# Mutating a minibinder against a RES family NAD+ phosphorylase

The starting design was an 80-residue helical minibinder aimed at a RES family NAD+ phosphorylase from Azospirillaceae. All the structures and binding outcomes described here were computed, and none was measured.

Target sequence: MRVWRIARRPYADLQGIGGEMGDGRWHTRPRRVVYLGSSLALSSLEVLVNLDLPPEFLPRDYVAMEVDLPDDLPVTDVDPAQLPAGWREKAQWPACQGIGNRWLDGRDGALLRAPSAVIPLEHNILLNPAHPDAARARVVATHPFSFDPRVLALLGAAFREPP

Starting binder: SENEKVLKSLVKTLEKLIKEIQTYSPDNRKLLMGVVYKIQEILKKAANTTDPEYQKKYLKLARRYIKALEKFMEAIYGNF

Predicted complex (target, then binder):
Amino acid sequence: MRVWRIARRPYADLQGIGGEMGDGRWHTRPRRVVYLGSSLALSSLEVLVNLDLPPEFLPRDYVAMEVDLPDDLPVTDVDPAQLPAGWREKAQWPACQGIGNRWLDGRDGALLRAPSAVIPLEHNILLNPAHPDAARARVVATHPFSFDPRVLALLGAAFREPP
Amino acid sequence: SENEKVLKSLVKTLEKLIKEIQTYSPDNRKLLMGVVYKIQEILKKAANTTDPEYQKKYLKLARRYIKALEKFMEAIYGNF
């Protein structure tokens, strides 16, 4: 299957170093992990929501990564019924992180399919770089990436100075 | 005043974040400090504003930028 990641150029790989440096919804640091989106559009929404920056401070070195995942790689699914009510809220990260940490630490598989908190009917794919099958995931292309000016204008509204 | 308490709290929070930012790589530190300088500018405007309602608006904006800085710090090494 084809999945996507938007990353700053220095971190445009599948090594998952960002997970050693910060927490995410499905992991606590230090853990190598790569978050991939099922579409480029979903990946772009995930970046915008997680950064939530004024447009003038957004990094200018983003690339869109096309990643190939062989169709015969086993995928572990997060069961939505196992998630607490309100799991999309930051206060419920510990519940999601418990699931992701167990999967990462146990090396149960190279791929975890998890619902997107941004678009819950869609999913992200997590890659565990410590799993032997992670080497079968491949970056097949990278493209310079920037957000549309109209998207940036929507973000800027929350940061307007008083008149 | 309540605005003075909020201002002191936000300055203290920013000082803690600046210390943490010093542990980041040089290139990432430069990006993060860009946001810090903007927050400092907004806090100076809040401190120099005599109208309590404008002061409250500047403090609310500074808090919004501090949240943005905290998110950026978490994600800057390869966001998920």

The binder met the target with its second and third helices. Its Tyr65 and Phe72 lay on a hydrophobic patch around the target's Leu53, while its Leu61 and Tyr58 rested against the target's tail, from Phe159 to Pro162. Salt bridges reached the target's Asp52 and Glu161, and the binder's closing loop lay along the target's Gly18 to Gly24.

## 1. Tyr58Glu/Ala68Asn/Phe80Tyr

Tyr58 rested on the target's Pro162, Ala68 on its Leu53 and Phe159, and Phe80 on its Asp23 and Gly24. The mutant scored far below the starting design.

Asn68 and Tyr80 made hydrogen bonds to the target's backbone, but Glu58 found no lasting partner, and the salt bridges to target Glu161 disappeared. Trading hydrophobic contacts for polar groups probably cost more than the new bonds returned.

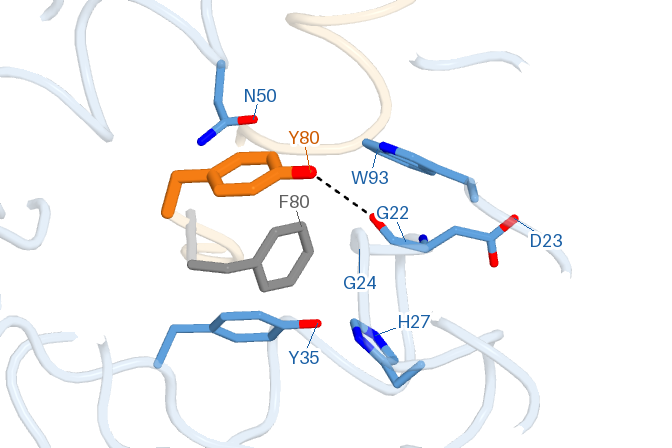
Phe80Tyr near the target's Asp23, Gly24 and Asn50, with the old side chain gray, the new one orange and target residues blue. Each close-up shows one of several predicted models, with close polar atoms joined by dashes; the text goes by what most predictions agree on, which may be fewer bonds.

## 2. Asp27Glu/Tyr58Leu/Lys67Arg

Of these three, only Tyr58 had a consistent partner, the target's Pro162. Predicted binding was essentially unchanged, and the starting design stayed.

Leu58 kept the proline contact, suggesting that a ring was not essential there. Glu27 formed a salt bridge with target Arg8 but also approached target Asp61, so attraction and repulsion may have cancelled. Arg67 stayed clear of the target.

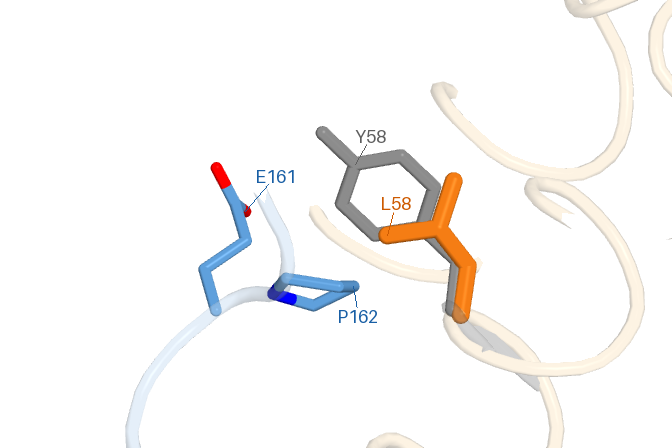
Tyr58Leu beside the target's Glu161 and Pro162.

## 3. Gly34Met/Tyr58Leu/Gly78Val

Gly34 grazed the target's Phe57, Tyr58 lay on its Pro162, and Gly78 brushed its Arg5, Tyr11 and Gly18. Together the mutations were predicted to destabilize the complex.

Met34 reached target Phe57, and Val78 met target Gly22, His27 and Tyr35, but hydrogen bonds to target Arg8 and Tyr11 were lost. Since Leu58 had been tolerated in mutant 2, suspicion fell on the glycine replacements. Valine may have forced the closing loop to shift.

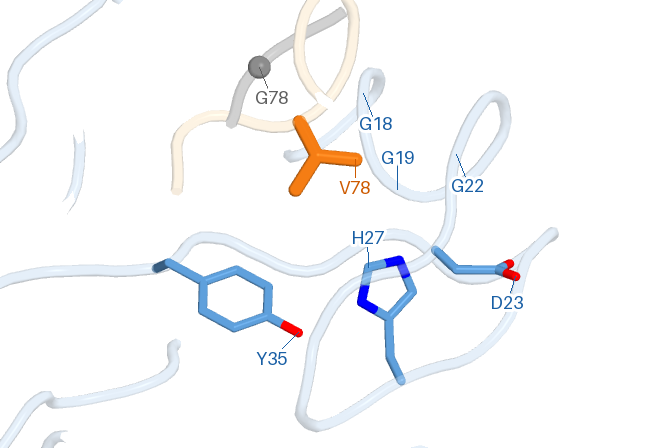
Gly78Val near the target's Gly22, His27 and Tyr35, with the old binder laid onto the new pose.

## 4. Asn28Glu/Phe72Leu/Glu74Lys

Asn28 hydrogen-bonded to the target's Arg8 and Tyr11, Phe72 covered its Leu51, Leu53 and Pro59, and Glu74 sat near its like-charged Asp23. Predicted binding was weaker.

Glu28 gained a salt bridge to target Arg8, but the smaller Leu72 reached only target Leu53. Lys74 exchanged one repulsion for another, now with target Lys90. Poorer coverage of the hydrophobic patch was a likely cost.

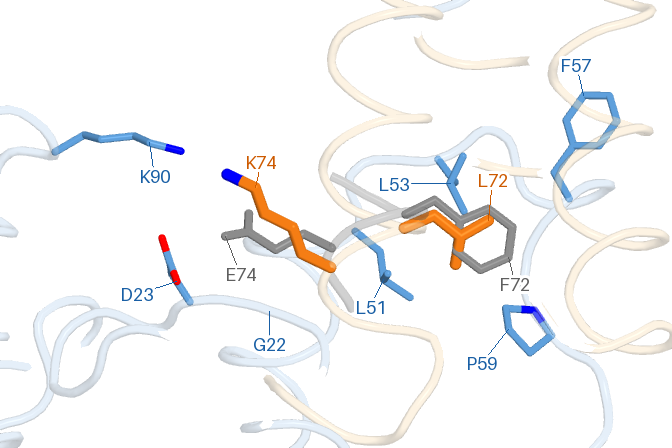
Phe72Leu and Glu74Lys with the target's Leu51, Leu53, Pro59, Asp23 and Lys90.

## 5. Tyr65Phe/Ala68Gly/Tyr77Phe

Tyr65 touched the target's Pro54 and Phe159, and Ala68 its Leu53 and Phe159. Tyr77 lay against target Tyr11 and Met21, with a backbone hydrogen bond to target Gly18. This mutant scored above the starting design and became the best design so far.

Phe65 added target Phe57 to its contacts, Phe77 settled against target Gly18, Met21 and Gly22, and Gly68 made only light contact. The binder's Val35 now reached target Leu53, and its Asn79 bonded to the backbone of target Gly18. Shedding two hydroxyls and a methyl may have allowed a closer fit, though no single mutation could be credited.

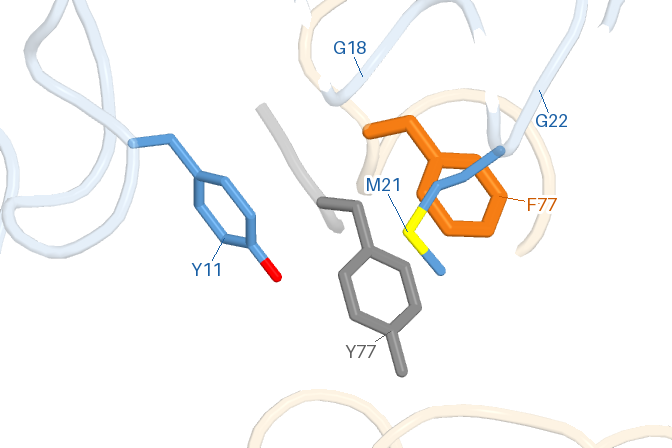
Tyr77Phe among the target's Tyr11, Gly18, Met21 and Gly22.

## 6. Leu61Ile/Phe72Met/Ile76Phe

Leu61 leaned on the target's Phe159 and Glu161, Phe72 filled the patch around its Leu53, and Ile76 skimmed its Arg8. The mutant fell far below the best design so far.

It could not be placed reliably on the target, leaving no contacts to explain the drop. All three replacements were hydrophobic, which hinted that shape mattered too.

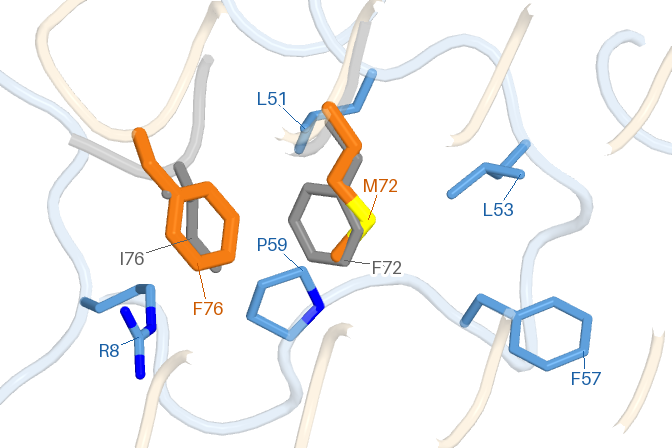
Phe72Met and Ile76Phe near the target's Arg8, Leu53 and Pro59, with the mutant laid onto the earlier design's pose.

## 7. Leu31Asn/Tyr58Asn/Arg64Ala

Leu31 lightly touched the target's Arg8 and Pro59, and Tyr58 covered its Pro162. Arg64 paired with target Asp52 while lying against target Phe159. These changes were expected to hurt badly.

The binder's position was again uncertain. Removing a salt-bridging arginine while making two hydrophobic side chains small and polar plausibly left too little to hold it.

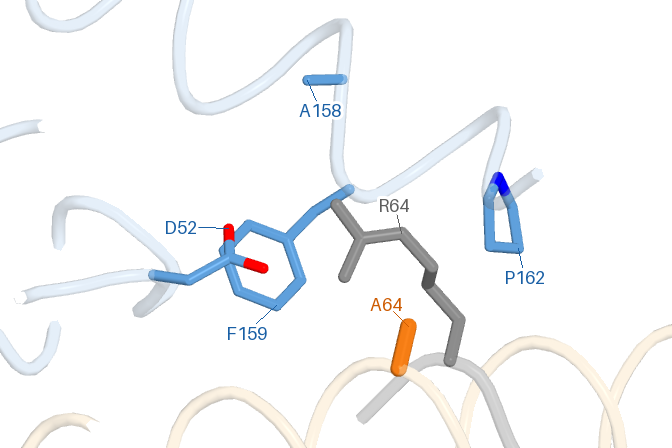
Arg64Ala near the target's Asp52 and Phe159.

## 8. Gly34Ala/Tyr58Phe/Asn79Met

Gly34 sat at the edge of the target's Phe57, and Tyr58 on its Pro162. Asn79 hydrogen-bonded to the backbone of target Gly18, Gly19, Gly22 and Asp23, and touched target His27 and Tyr35. The mutant scored below the best design so far.

Ala34 met target Phe57, and Phe58 kept the proline contact. Met79 stayed beside target His27 and Tyr35 but lost the hydrogen bonds. That was the likeliest cost, since methionine has no side-chain amide to offer a glycine-rich backbone.

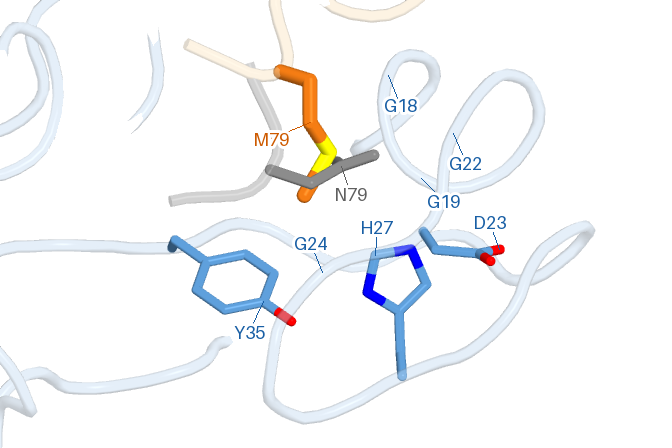
Asn79Met beside the target's Gly18, Gly19, Gly22, Asp23, His27 and Tyr35.

## 9. Leu61Met/Lys71Arg/Phe72His

Leu61 contacted the target's Phe159 and Glu161, Lys71 formed a salt bridge with its Asp52, and Phe72 spanned its Leu51, Leu53 and Pro59. Predicted binding was much weaker.

Each replacement gave something up: Met61 left target Phe159, Arg71 lost the salt bridge, and His72 no longer reached target Leu51. Histidine's polar ring was probably a poor match for this greasy surface.

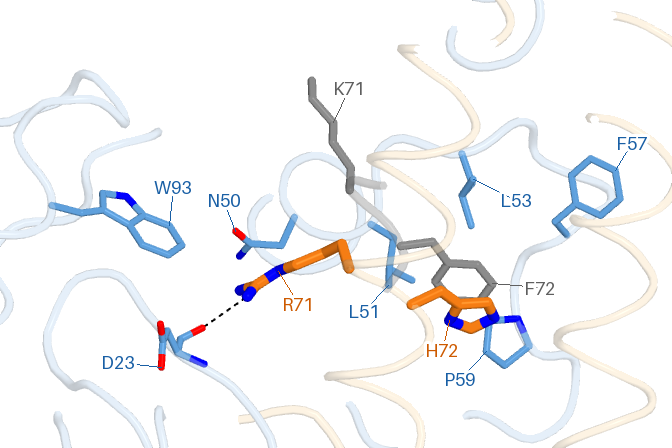
Phe72His and Lys71Arg near the target's Asn50, Leu51, Leu53 and Pro59.

## 10. Arg64Gln/Phe65Gln/Phe72Val

Arg64 held the target's Asp52, Phe65 lay among its Pro54, Phe57 and Phe159, and Phe72 sat on its Leu51, Leu53 and Pro59. The combination was predicted to destabilize the complex severely.

No dependable arrangement emerged. Losing both central rings and a positive charge probably stripped away the core of the interface.

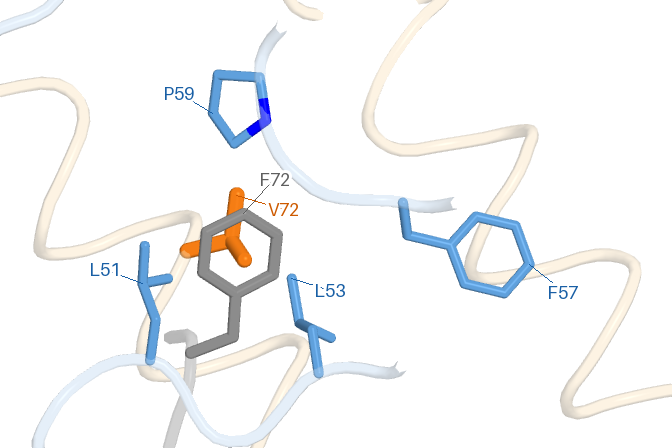
Phe72Val with the target's Leu51, Leu53, Phe57 and Pro59.

## 11. Asn28Ile/Asn79Met/Phe80Tyr

Asn28 bonded to the target's Arg8 and Tyr11, and Asn79 to its glycine-rich backbone. Phe80, in the best design so far, rested on target Glu46, Val47 and Asn50. The mutant scored far lower.

Ile28 and Met79 lost their predecessors' hydrogen bonds, and Tyr80 dropped the contact with target Glu46. As in mutant 8, a hydrophobic side chain seemed a poor substitute for a well-placed amide.

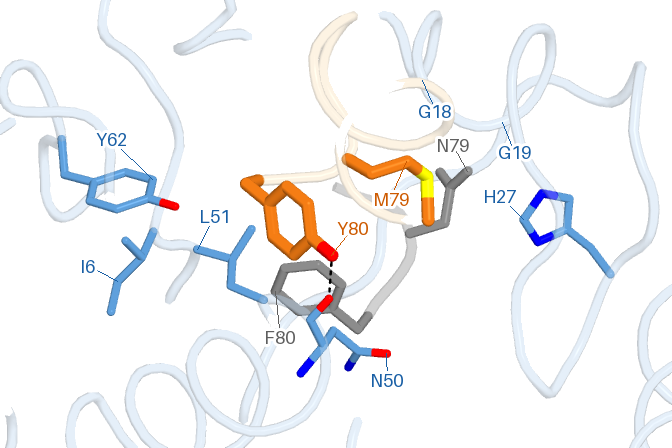
Asn79Met and Phe80Tyr near the target's Gly18, His27 and Asn50.

## 12. Ser25Pro/Gly34Pro/Tyr54Arg

Ser25 had no regular partner, Gly34 just reached the target's Phe57, and Tyr54 lay on its Pro163. Predicted binding was stronger, and this mutant replaced mutant 5 as the best design so far.

Pro25 met target Met21, Pro34 rested on target Phe57, and Arg54 hydrogen-bonded to the backbone of target Pro163. The binder's Phe65 also gained target Leu53. The prolines may have added both surface and rigidity. Methionine and alanine at position 34 had reached the same target ring in lower-scoring mutants, so that contact alone did not explain the gain.

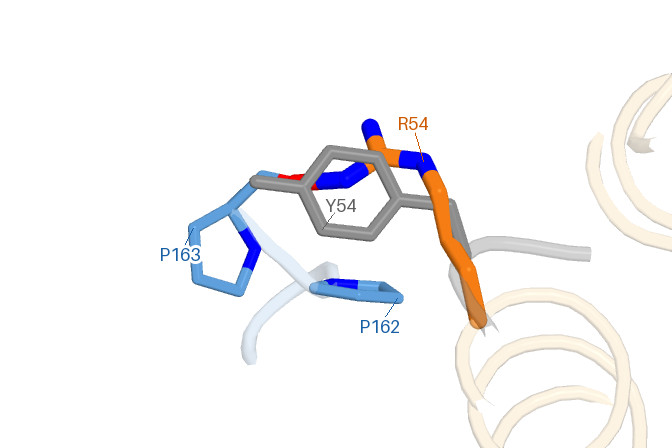
Tyr54Arg beside the target's Pro162 and Pro163.

## 13. Val35Asp/Arg54Ser/Leu61Met

Val35 touched the target's Leu53 and Phe57, Arg54 bonded to its Pro163, and Leu61 lay along its Phe159, Arg160 and Glu161. The changes were expected to hurt greatly.

Ser54 and Met61 both lost hold of the target's tail, and the binder's Lys71 lost its salt bridge. Asp35 kept only target Phe57, and placing a charge against that hydrophobic surface was probably costly.

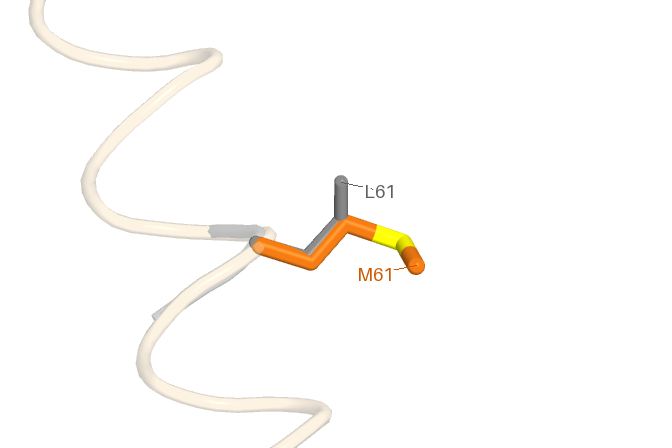
Leu61Met, with the old binder laid onto the new pose and no target residue close enough to be drawn.

## 14. Tyr58His/Leu61Met/Leu69Lys

Tyr58 and Leu61 lined the target's tail, while Leu69 grazed its Leu53. This mutant scored far below the best design so far.

His58 let go of target Pro162, Met61 kept only target Phe159, and Lys69 remained marginal. The binder's Lys45 and Arg54 also lost their bonds to the tail, suggesting that its contacts depended on one another.

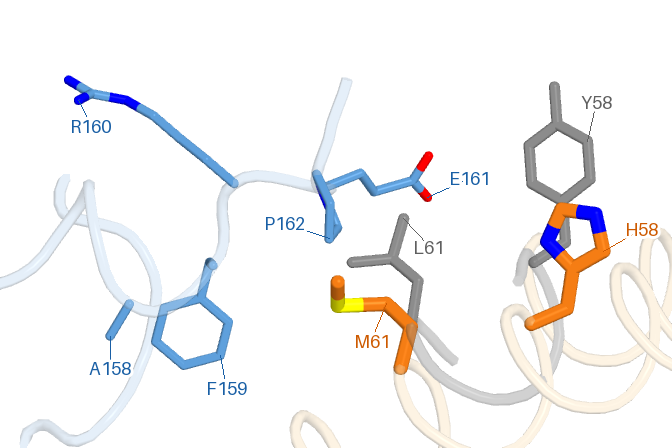
Leu61Met and Tyr58His beside the target's Ala158 to Pro162.

## 15. Tyr58Val/Ile76Glu/Phe80Asn

Tyr58 covered the target's Pro162, Ile76 lay against its Arg8 and bonded to it through the backbone, and Phe80 touched its Glu46, Val47 and Asn50. Predicted binding was much weaker.

Val58 hardly reached the proline, and Asn80 gave up target Val47 and Asn50. A salt bridge from Glu76 to target Arg8 and a backbone bond from Asn80 to target Arg5 apparently could not repay the lost packing.

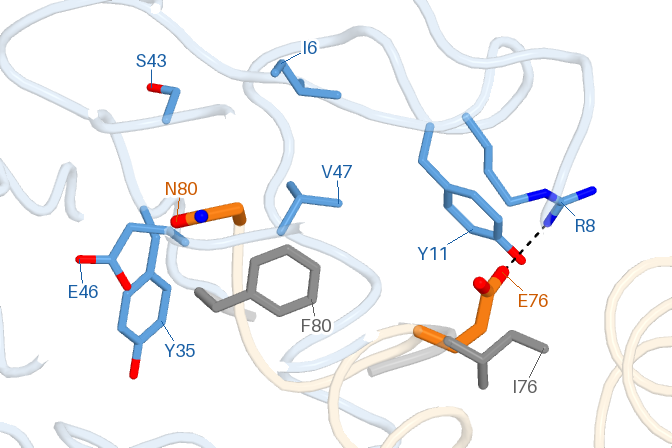
Phe80Asn and Ile76Glu near the target's Arg8, Glu46 and Val47.

## The final design and what this target wants

Mutant 12 was the best overall. It carried Tyr65Phe/Ala68Gly/Tyr77Phe and Ser25Pro/Gly34Pro/Tyr54Arg, scored above the start, and had a confidently predicted interface.

Final binder: SENEKVLKSLVKTLEKLIKEIQTYPPDNRKLLMPVVYKIQEILKKAANTTDPERQKKYLKLARRFIKGLEKFMEAIFGNF

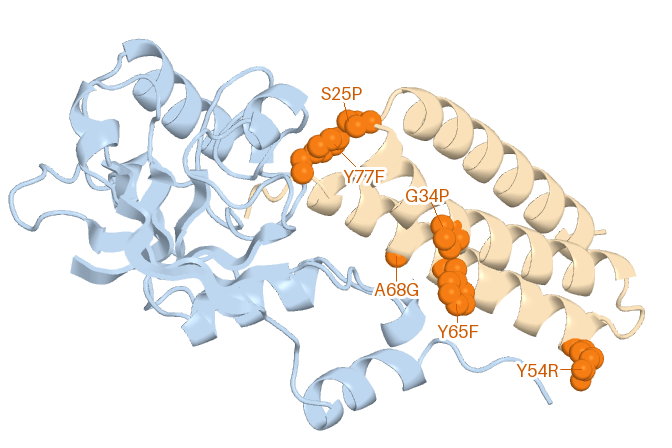
The final complex, with the target pale blue, the binder pale orange and the side chains that differ from the start as orange spheres.

Because the mutations came in threes, preferences at single positions are inferences. The predictions favored a hydrophobic center, with the binder's Phe65, Phe72 and Val35 covering the patch around target Leu53 and Phe57, and a tiny residue at binder position 68. Every mutant that replaced Phe72 scored lower. Along the target's tail they favored the binder's Leu61, a sizeable hydrophobic side chain such as tyrosine or leucine at 58, and arginine at 54.

Around that center, they favored the binder's Arg64 and Lys71 facing target Asp52, and its Asn28 and Asn79 as hydrogen-bonding amides. The best design also had prolines at 25 and 34, glycine at 78, and phenylalanines at 77 and 80 in its closing loop.

The predictions argued against methionine at binder positions 61 and 79, against polar or charged side chains in the hydrophobic center, and against giving up close packing for a new salt bridge.